Scientist: How does a binder grip a surface rich in prolines, whose backbone nitrogens cannot donate hydrogen bonds, mixed with aromatic and charged side chains? That is the problem on this bacterial DUF1569 domain-containing protein.

Target: MPTIFDPAARAGLMTRVGALAPEAPRRWGRMDAPLMLAHLTEALRMATGDLPIAPRGGPLSWPPVRHAIIHWLPFPKGAPTAPELLSRAAVDFDVERRQLAGLLERVAAPAHTFGAHPAFGTLSREDWGVLIYRHMDNHLRQFSA

Starting 74-residue minibinder: DDEEDLEELSRFLDELFEDPDSEEKQEEFARFLDERIARLRRRGSEDDSELIQVFELFRENREEFVKNLGYMPF

In silico complex, binder last:
Amino acid sequence: MPTIFDPAARAGLMTRVGALAPEAPRRWGRMDAPLMLAHLTEALRMATGDLPIAPRGGPLSWPPVRHAIIHWLPFPKGAPTAPELLSRAAVDFDVERRQLAGLLERVAAPAHTFGAHPAFGTLSREDWGVLIYRHMDNHLRQFSA
Amino acid sequence: DDEEDLEELSRFLDELFEDPDSEEKQEEFARFLDERIARLRRRGSEDDSELIQVFELFRENREEFVKNLGYMPF
């Protein structure tokens, strides 16, 4: 399973982000490309701690459940997105991509320490690395990128 | 196989997200989970214990999963 802690995996993700056009058609869901690109940035701001989101509790935090979701389960296409992560759309794609790239490098840095995930609770560094990769990969596939 | 079962689990979750109050879809989900748990138990592999636990947790808590999954980051 790819992880954002592999530099080649991060470079691959950013190449795909670089190919994303503002007019790219979505394959599923309700986001357009500007909203999705900003959503990835905001999700990384959550992972850096720059965007605090209140814990929600519930069965997603149960260790067997979160392990299965993070590592095994194909992400459901219809899962709703937290409204805190849908607050804005990208305006200047070059600016947004540079911000996204910087945040991705921040969360991958060896010195970065993760807080709790709002739904999953306390995750290992390994789980964070897989989750961030799979989240970005899923949204890029949503736009054929 | 296990990959196909996980893909079908994901499809059931998608259907429930579209219509969270559907008693019919909840019952179909429960039958799917019961069948897969029974199949895995008949298979008898020690490697299946984690997958069985996951399916049992979804089976016992399916309404709570649908209510609480709804706003989480994917």
């Amino acid at each position: 399973m790819p992880t954002i802690f592999d530099p080649a995996a991060r470079a691959g993700l950013m190449t795909r982000v670089g190919a994303l056009a503002p007019e790219a058609p979505r394959r599923w869901g309700r986001m357009d490309a500007p909203l999705m690109l900003a959503h990835l940035t905001e999700a990384l701001r959550m992972a850096t701690g720059d965007l605090p989101i209140a814990p929600r509790g519930g069965p997603l935090s149960w260790p067997p459940v979160r392990h299965a979701i993070i590592h095994w389960l194909p992400f459901p296409k219809g899962a709703p997105t937290a409204p805190e992560l849908l607050s804005r759309a990208a305006v200047d794609f070059d600016v947004e991509r540079r911000q996204l790239a910087g945040l991705l490098e921040r969360v991958a840095a060896p010195a970065h320490t993760f807080g709790a995930h709002p739904a999953f609770g306390t995750l290992s560094r390994e789980d964070w690395g897989v989750l961030i990769y799979r989240h970005m990969d899923n949204h890029l596939r949503q736009f054929s990128a | 196989d296990d990959e196909e079962d996980l893909e079908e689990l994901s499809r059931f979750l998608d259907e429930l997200f579209e219509d969270p109050d559907s008693e019919e879809k909840q019952e179909e989900f429960a039958r799917f989970l019961d069948e897969r748990i029974a199949r895995l138990r008949r298979r008898g592999s020690e490697d299946d214990s984690e997958l069985i636990q996951v399916f049992e947790l979804f089976r016992e808590n399916r309404e709570e999963f649908v209510k609480n999954l709804g706003y989480m980051p994917f």

Colleague: Nothing here is measured: a model predicts the structures, and each outcome is judged from the computed interface. The binder presents helix 1, helix 3 and its C-terminal loop. Each step is compared with the current lead, initially this starting design.

Scientist: What is your best estimate for Q53A, in helix 3?

Colleague: Binding weakens, by this estimate. Q53 rests against the target's P64, while alanine finds no stable partner, and the binder's L51 also loses the target's W72. The longer side chain probably helps seat this helix.

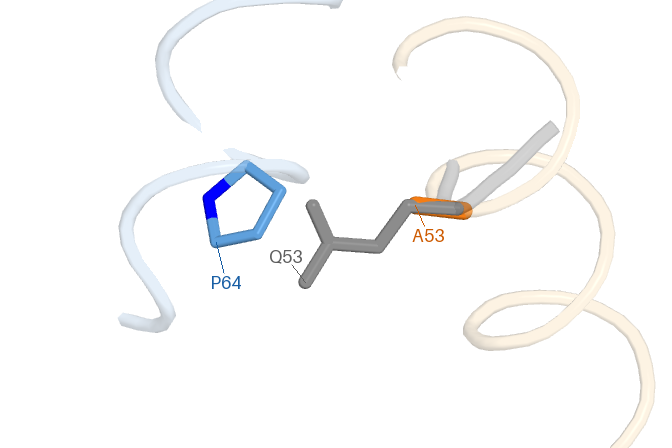
Q53A beside P64, with the old side chain gray, the new one orange and target residues blue. The close-ups each come from a single predicted structure, whose polar contacts are dashed; the description keeps to bonds found in a majority of the models.

Scientist: Suppose we introduce E7Q+Y71S+P73L. What happens?

Colleague: Probably little change in binding, so the lead stays. Position 7 only grazes the target either way. S71 keeps the target's R56 but loses A82, while the binder's L73 trades H117 for F120 and a backbone hydrogen bond to H135. Gains and losses may cancel.

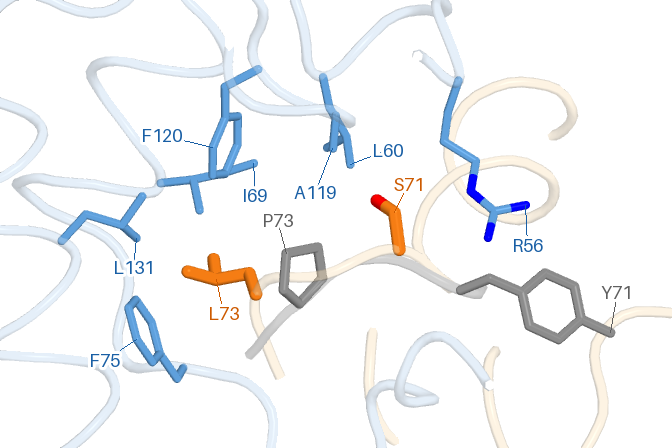
P73L and Y71S near target R56, A119 and F120.

Scientist: In which direction does S10A+F17L+G70F push binding?

Colleague: Nowhere, in the prediction, and the lead stands. In helix 1, A10 gives up a hydrogen bond to the target's P74 backbone but packs against L73 and P74. L17 loses the target's P76 and P80, while F70 picks up P80, perhaps compensating.

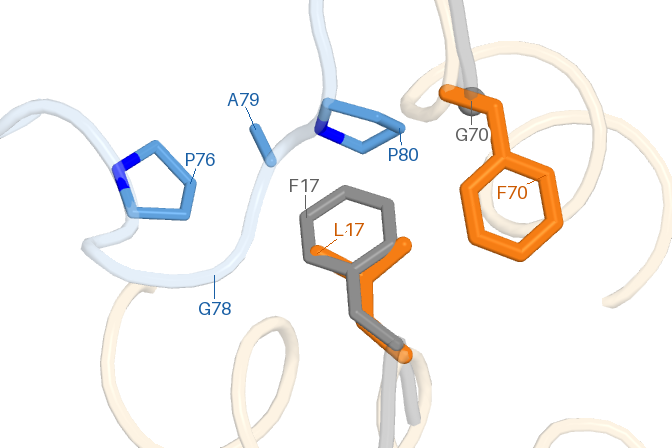
F17L and G70F beside target P76, G78, A79 and P80.

Scientist: Does E50Q+L51V+Q53N+N68Y strengthen, weaken or preserve binding?

Colleague: It weakens it greatly, by this estimate. These helix 3 positions originally cover the target's W72, P64 and P59. The model cannot place the variant reliably, so no particular mutation can be blamed.

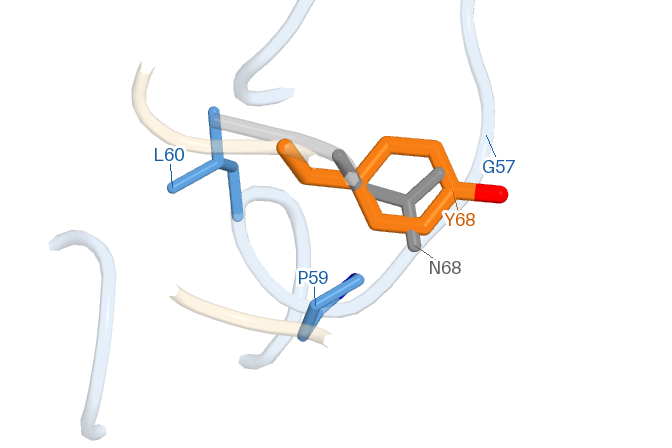
N68Y near target G57, P59 and L60.

Scientist: What would D14V+F17M+F74A do?

Colleague: Binding would probably weaken. Valine loses D14's hydrogen bonds to the target's K77 and G78 backbone, and M17 loses P76 and G78. At the binder's tip, A74 keeps a backbone hydrogen bond to the target's H135 but loses the ring's packing against F75, A79 and F120. Any of these could matter.

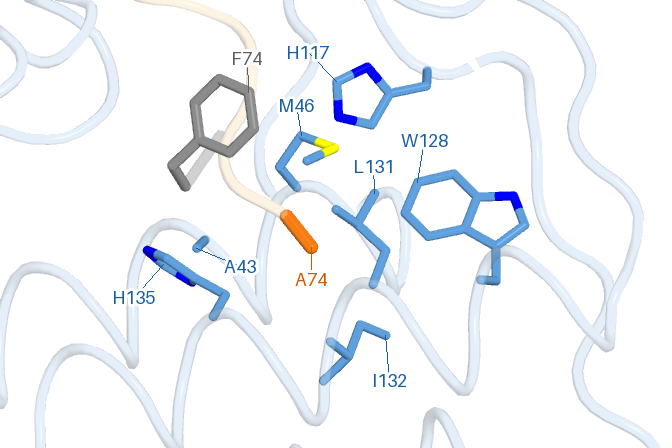
F74A near target H117, L131 and H135, with the old binder laid onto the new pose.

Scientist: Which way does F17W+N68E+L69A move binding?

Colleague: It is predicted to stay put, as does the lead. W17 retains the target's P76 and A79, and E68 forms a salt bridge with R56. That may offset A69 losing the target's L60.

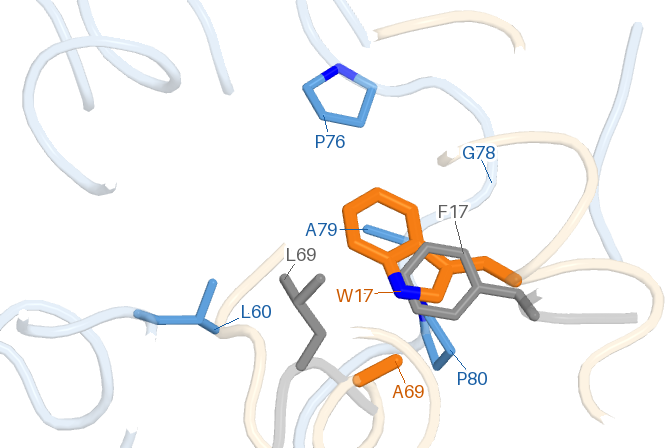
F17W and L69A near target L60, P76 and P80.

Scientist: What is your estimate for L6W+S10M+L13W+Y71L?

Colleague: Weaker binding, by this estimate. W6 shifts from the target's W72 to L73 and P74, M10 cannot make serine's hydrogen bond, and W13 loses P76. L71 only brushes the target's R56 and A82. Extra bulk on helix 1 may fit poorly, though the changes aren't separable.

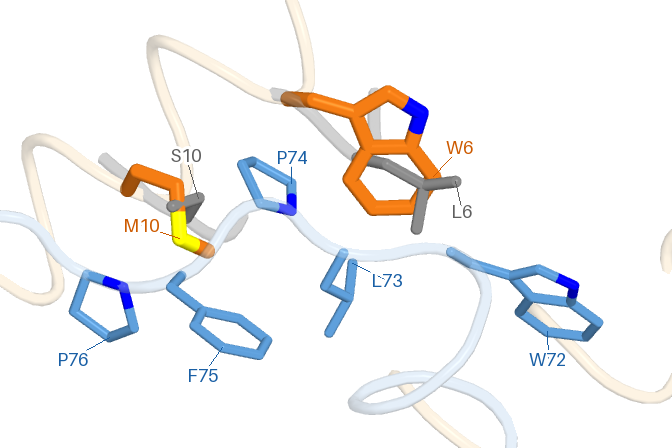
S10M and L6W along target W72 through P76.

Scientist: Suppose the binder carries F17R+E50W+V54N+F74L.

Colleague: Binding would probably weaken sharply, and no dependable pose emerges. F17 and V54 lie against the target's P76 and P64 respectively, so polar replacements there may be costly, but the simultaneous changes at 50 and 74 leave the cause open.

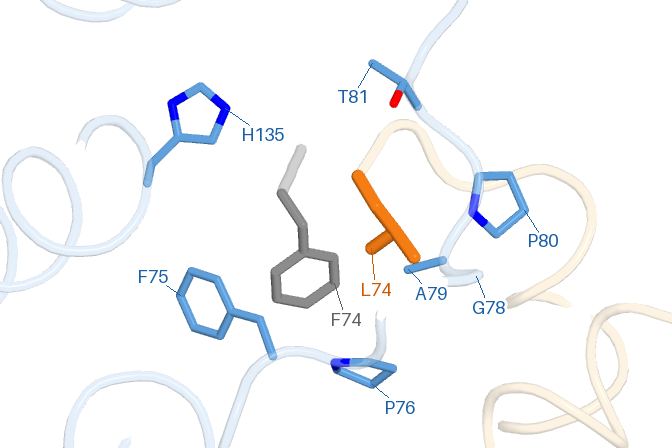
F74L near target F75, A79 and H135, with the variant laid onto the earlier design's pose.

Scientist: Where does D14E push binding?

Colleague: Upward, in the prediction, making this the current lead. Glutamate still packs against the target's P76 and K77 and hydrogen-bonds to the K77 backbone, though it loses the bond to G78. Its longer reach may suit this loop, but the contacts don't explain the gain.

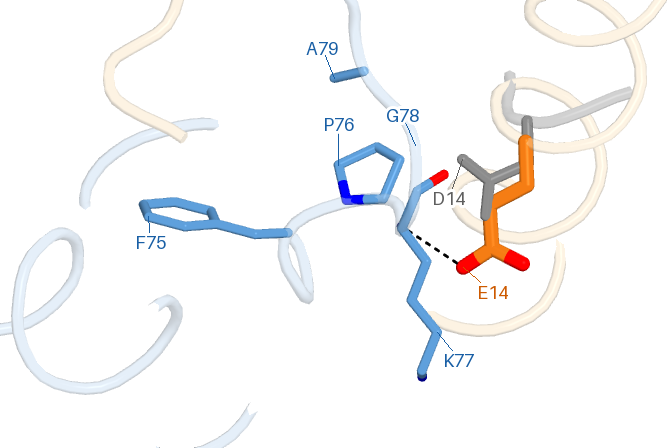
D14E beside target P76, K77 and G78.

Scientist: Does L13H+L57M+N61Q strengthen, weaken or preserve binding?

Colleague: It weakens it greatly, by this estimate. In the lead, L13 touches the target's P76, L57 sits against W62 and V65, and N61 also meets W62. Disturbing both helices' packing may be too much, but the variant's pose is too uncertain to tell.

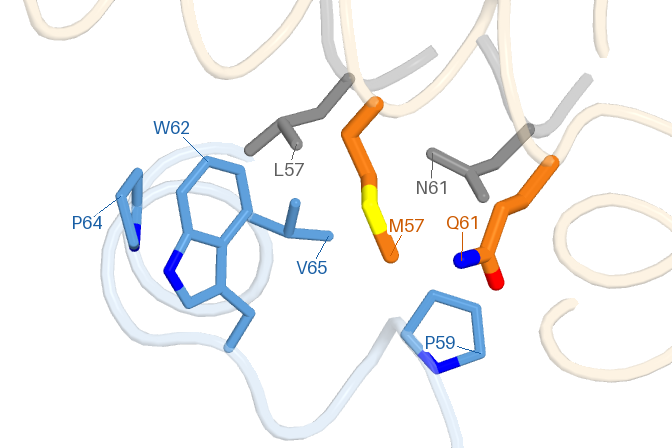
L57M and N61Q near target W62, P64 and V65.

Scientist: What would happen with L9Y+Y71D+P73Q?

Colleague: Binding would likely improve, and this becomes the lead. Y9 extends from the target's L73 onto P74, although the binder's S10 loses its hold there. D71 replaces a hydrogen bond to the target's R56 with a salt bridge. Unlike proline, Q73 has a polar side chain, and it adds hydrogen bonds to the target's T81, H139 and the backbone of A79 and P80. All three plausibly contribute.

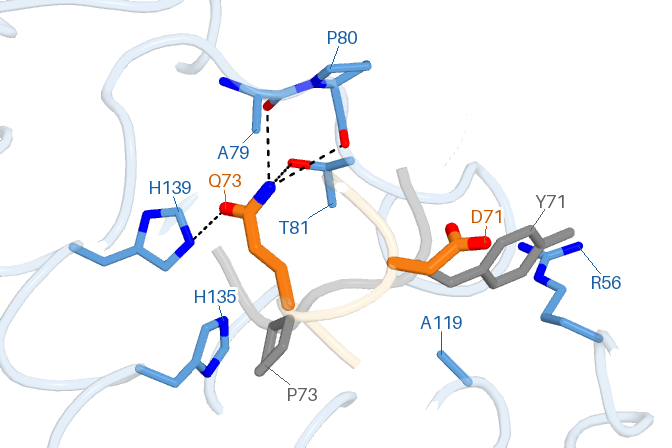
P73Q and Y71D near target R56, T81, H135 and H139.

Scientist: In which direction does E14L take binding?

Colleague: Steeply downward, in the prediction. Leucine leaves the target's K77 for P76 and A79, while the binder's L13 and F17 both lose P76. An acid probably suits the lysine-bearing loop, whereas a hydrophobic side chain may displace its neighbours. The earlier valine, though not tested alone, fits that reading.

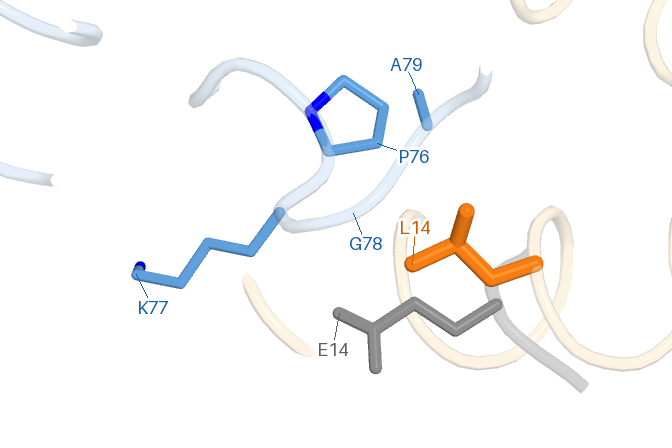
E14L beside target P76, K77 and A79, with the old binder laid onto the new pose.

Scientist: What is your best estimate for E50L+N68A+L69M+F74W?

Colleague: Binding strengthens, by this estimate, and all four carry forward. L50 packs against the target's P64 and H67, which glutamate only skimmed. A68 settles onto P59 and L60, and M69 bridges L60 and P76. In the previous lead, F74 lies over toward the target's R56, A82 and H117; W74 instead packs against I69, F75 and P76, its backbone hydrogen-bonding to H39 and H139. Better nonpolar packing seems to outweigh the binder's E14 and D71 losing contacts.

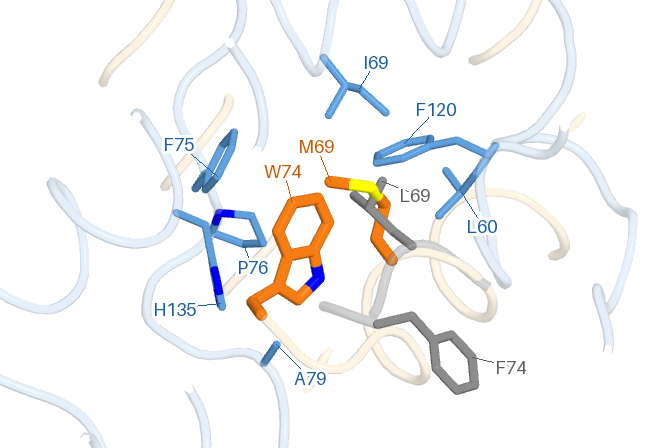
F74W and L69M near target L60, I69, F75 and P76, with the old binder laid onto the new pose.

Scientist: Suppose we add L6Y+L50A+F65M+M72I.

Colleague: Binding would probably weaken. Y6 and M65 broaden their contacts, and I72 keeps methionine's partners, the target's L60, A119 and F120. But A50 loses H67, and the binder's V54, F58 and N61 lose P64, L73 and W62 respectively. Helix 3 may be seated less well.

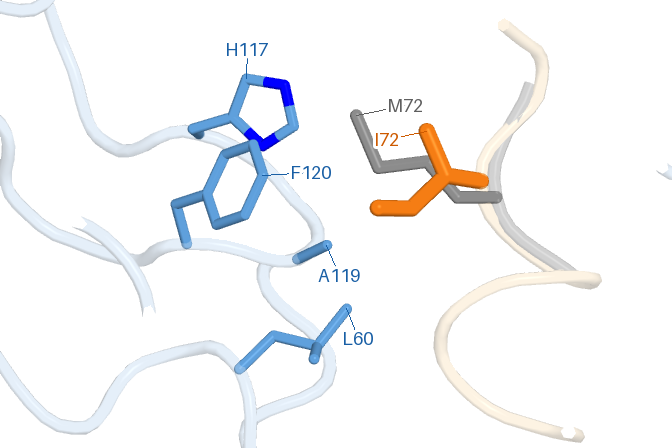
M72I beside target L60, A119 and F120.

Scientist: Which way does V54A+G70A+Q73D push binding?

Colleague: Upward, in the prediction, giving a new lead. A54 keeps the target's P64 but loses A68, while the binder's F55 gains L73 and L57 gains P64. A70, like glycine, hardly reaches the target, though alanine generally stabilizes helices. D73 leaves the target's A82 and approaches E42, a like charge, so the gain may come despite it.

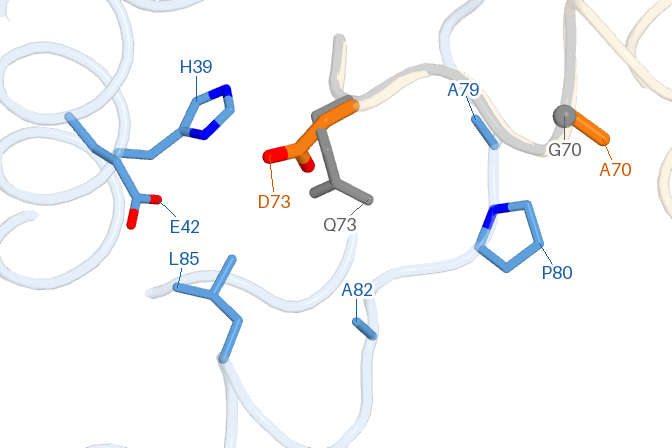
Q73D and G70A near target E42, A79, P80 and A82.

Scientist: Does W74N strengthen, weaken or preserve binding?

Colleague: It weakens it, by this estimate. Asparagine loses the packing against the target's I69, F75 and P76 and the backbone hydrogen bonds to H39, H135 and H139. Helix 1 regains some contacts, apparently not enough. A large ring probably anchors the binder's tip, consistent with the earlier alanine and leucine combinations.

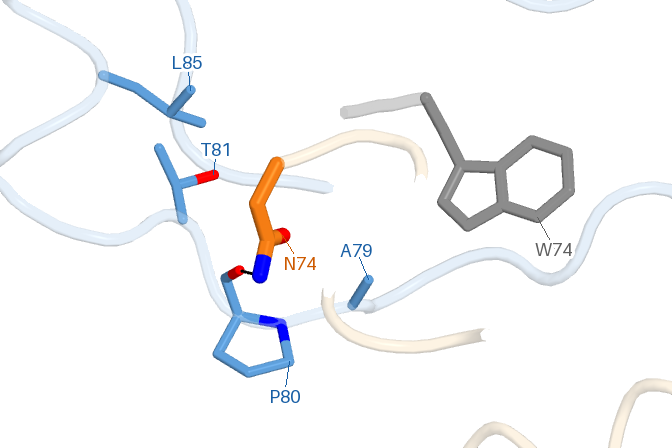
W74N near target A79, P80, T81 and L85, with the old binder laid onto the new pose.

Scientist: Which design is best overall?

Colleague: The one combining D14E, L9Y+Y71D+P73Q, E50L+N68A+L69M+F74W and V54A+G70A+Q73D. It is predicted to bind far better than the start, with a confidently modelled interface.

Final binder: DDEEDLEEYSRFLEELFEDPDSEEKQEEFARFLDERIARLRRRGSEDDSLLIQAFELFRENREEFVKAMADMDW

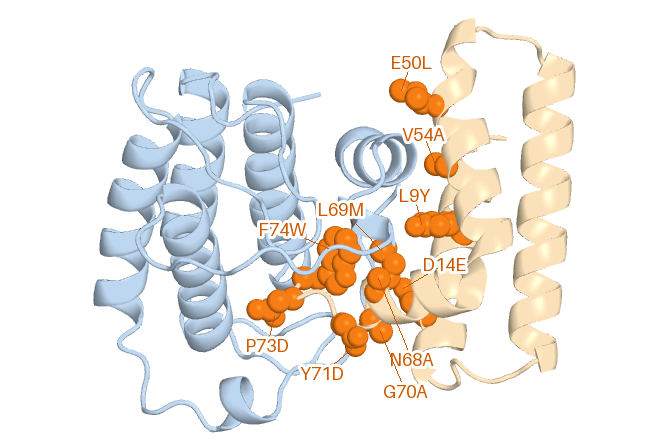
The whole final complex, target pale blue and binder pale orange, with side chains that differ from the start as orange spheres.

Scientist: So what does this target want from a binder?

Colleague: The predictions favor broad nonpolar packing with an aromatic anchor. Binder W74 lies against the target's I69, F75 and P76, with its backbone held by histidines. Methionines at 69 and 72 and alanine at 68 cover the target's L60. Leucines at 50 and 57, with Q53 and A54, meet its P64 region, while Y9, F55 and F58 surround its L73, and F17 lies along P76 to A79. Glutamate is favored at binder position 14, although it makes no steady contact in the final pose.

Single mutations argue against alanine at 53, leucine at 14 and asparagine at 74. The other preferences are less certain because they come from combinations, and D73 beside the target's E42 is not a pairing to copy on this evidence.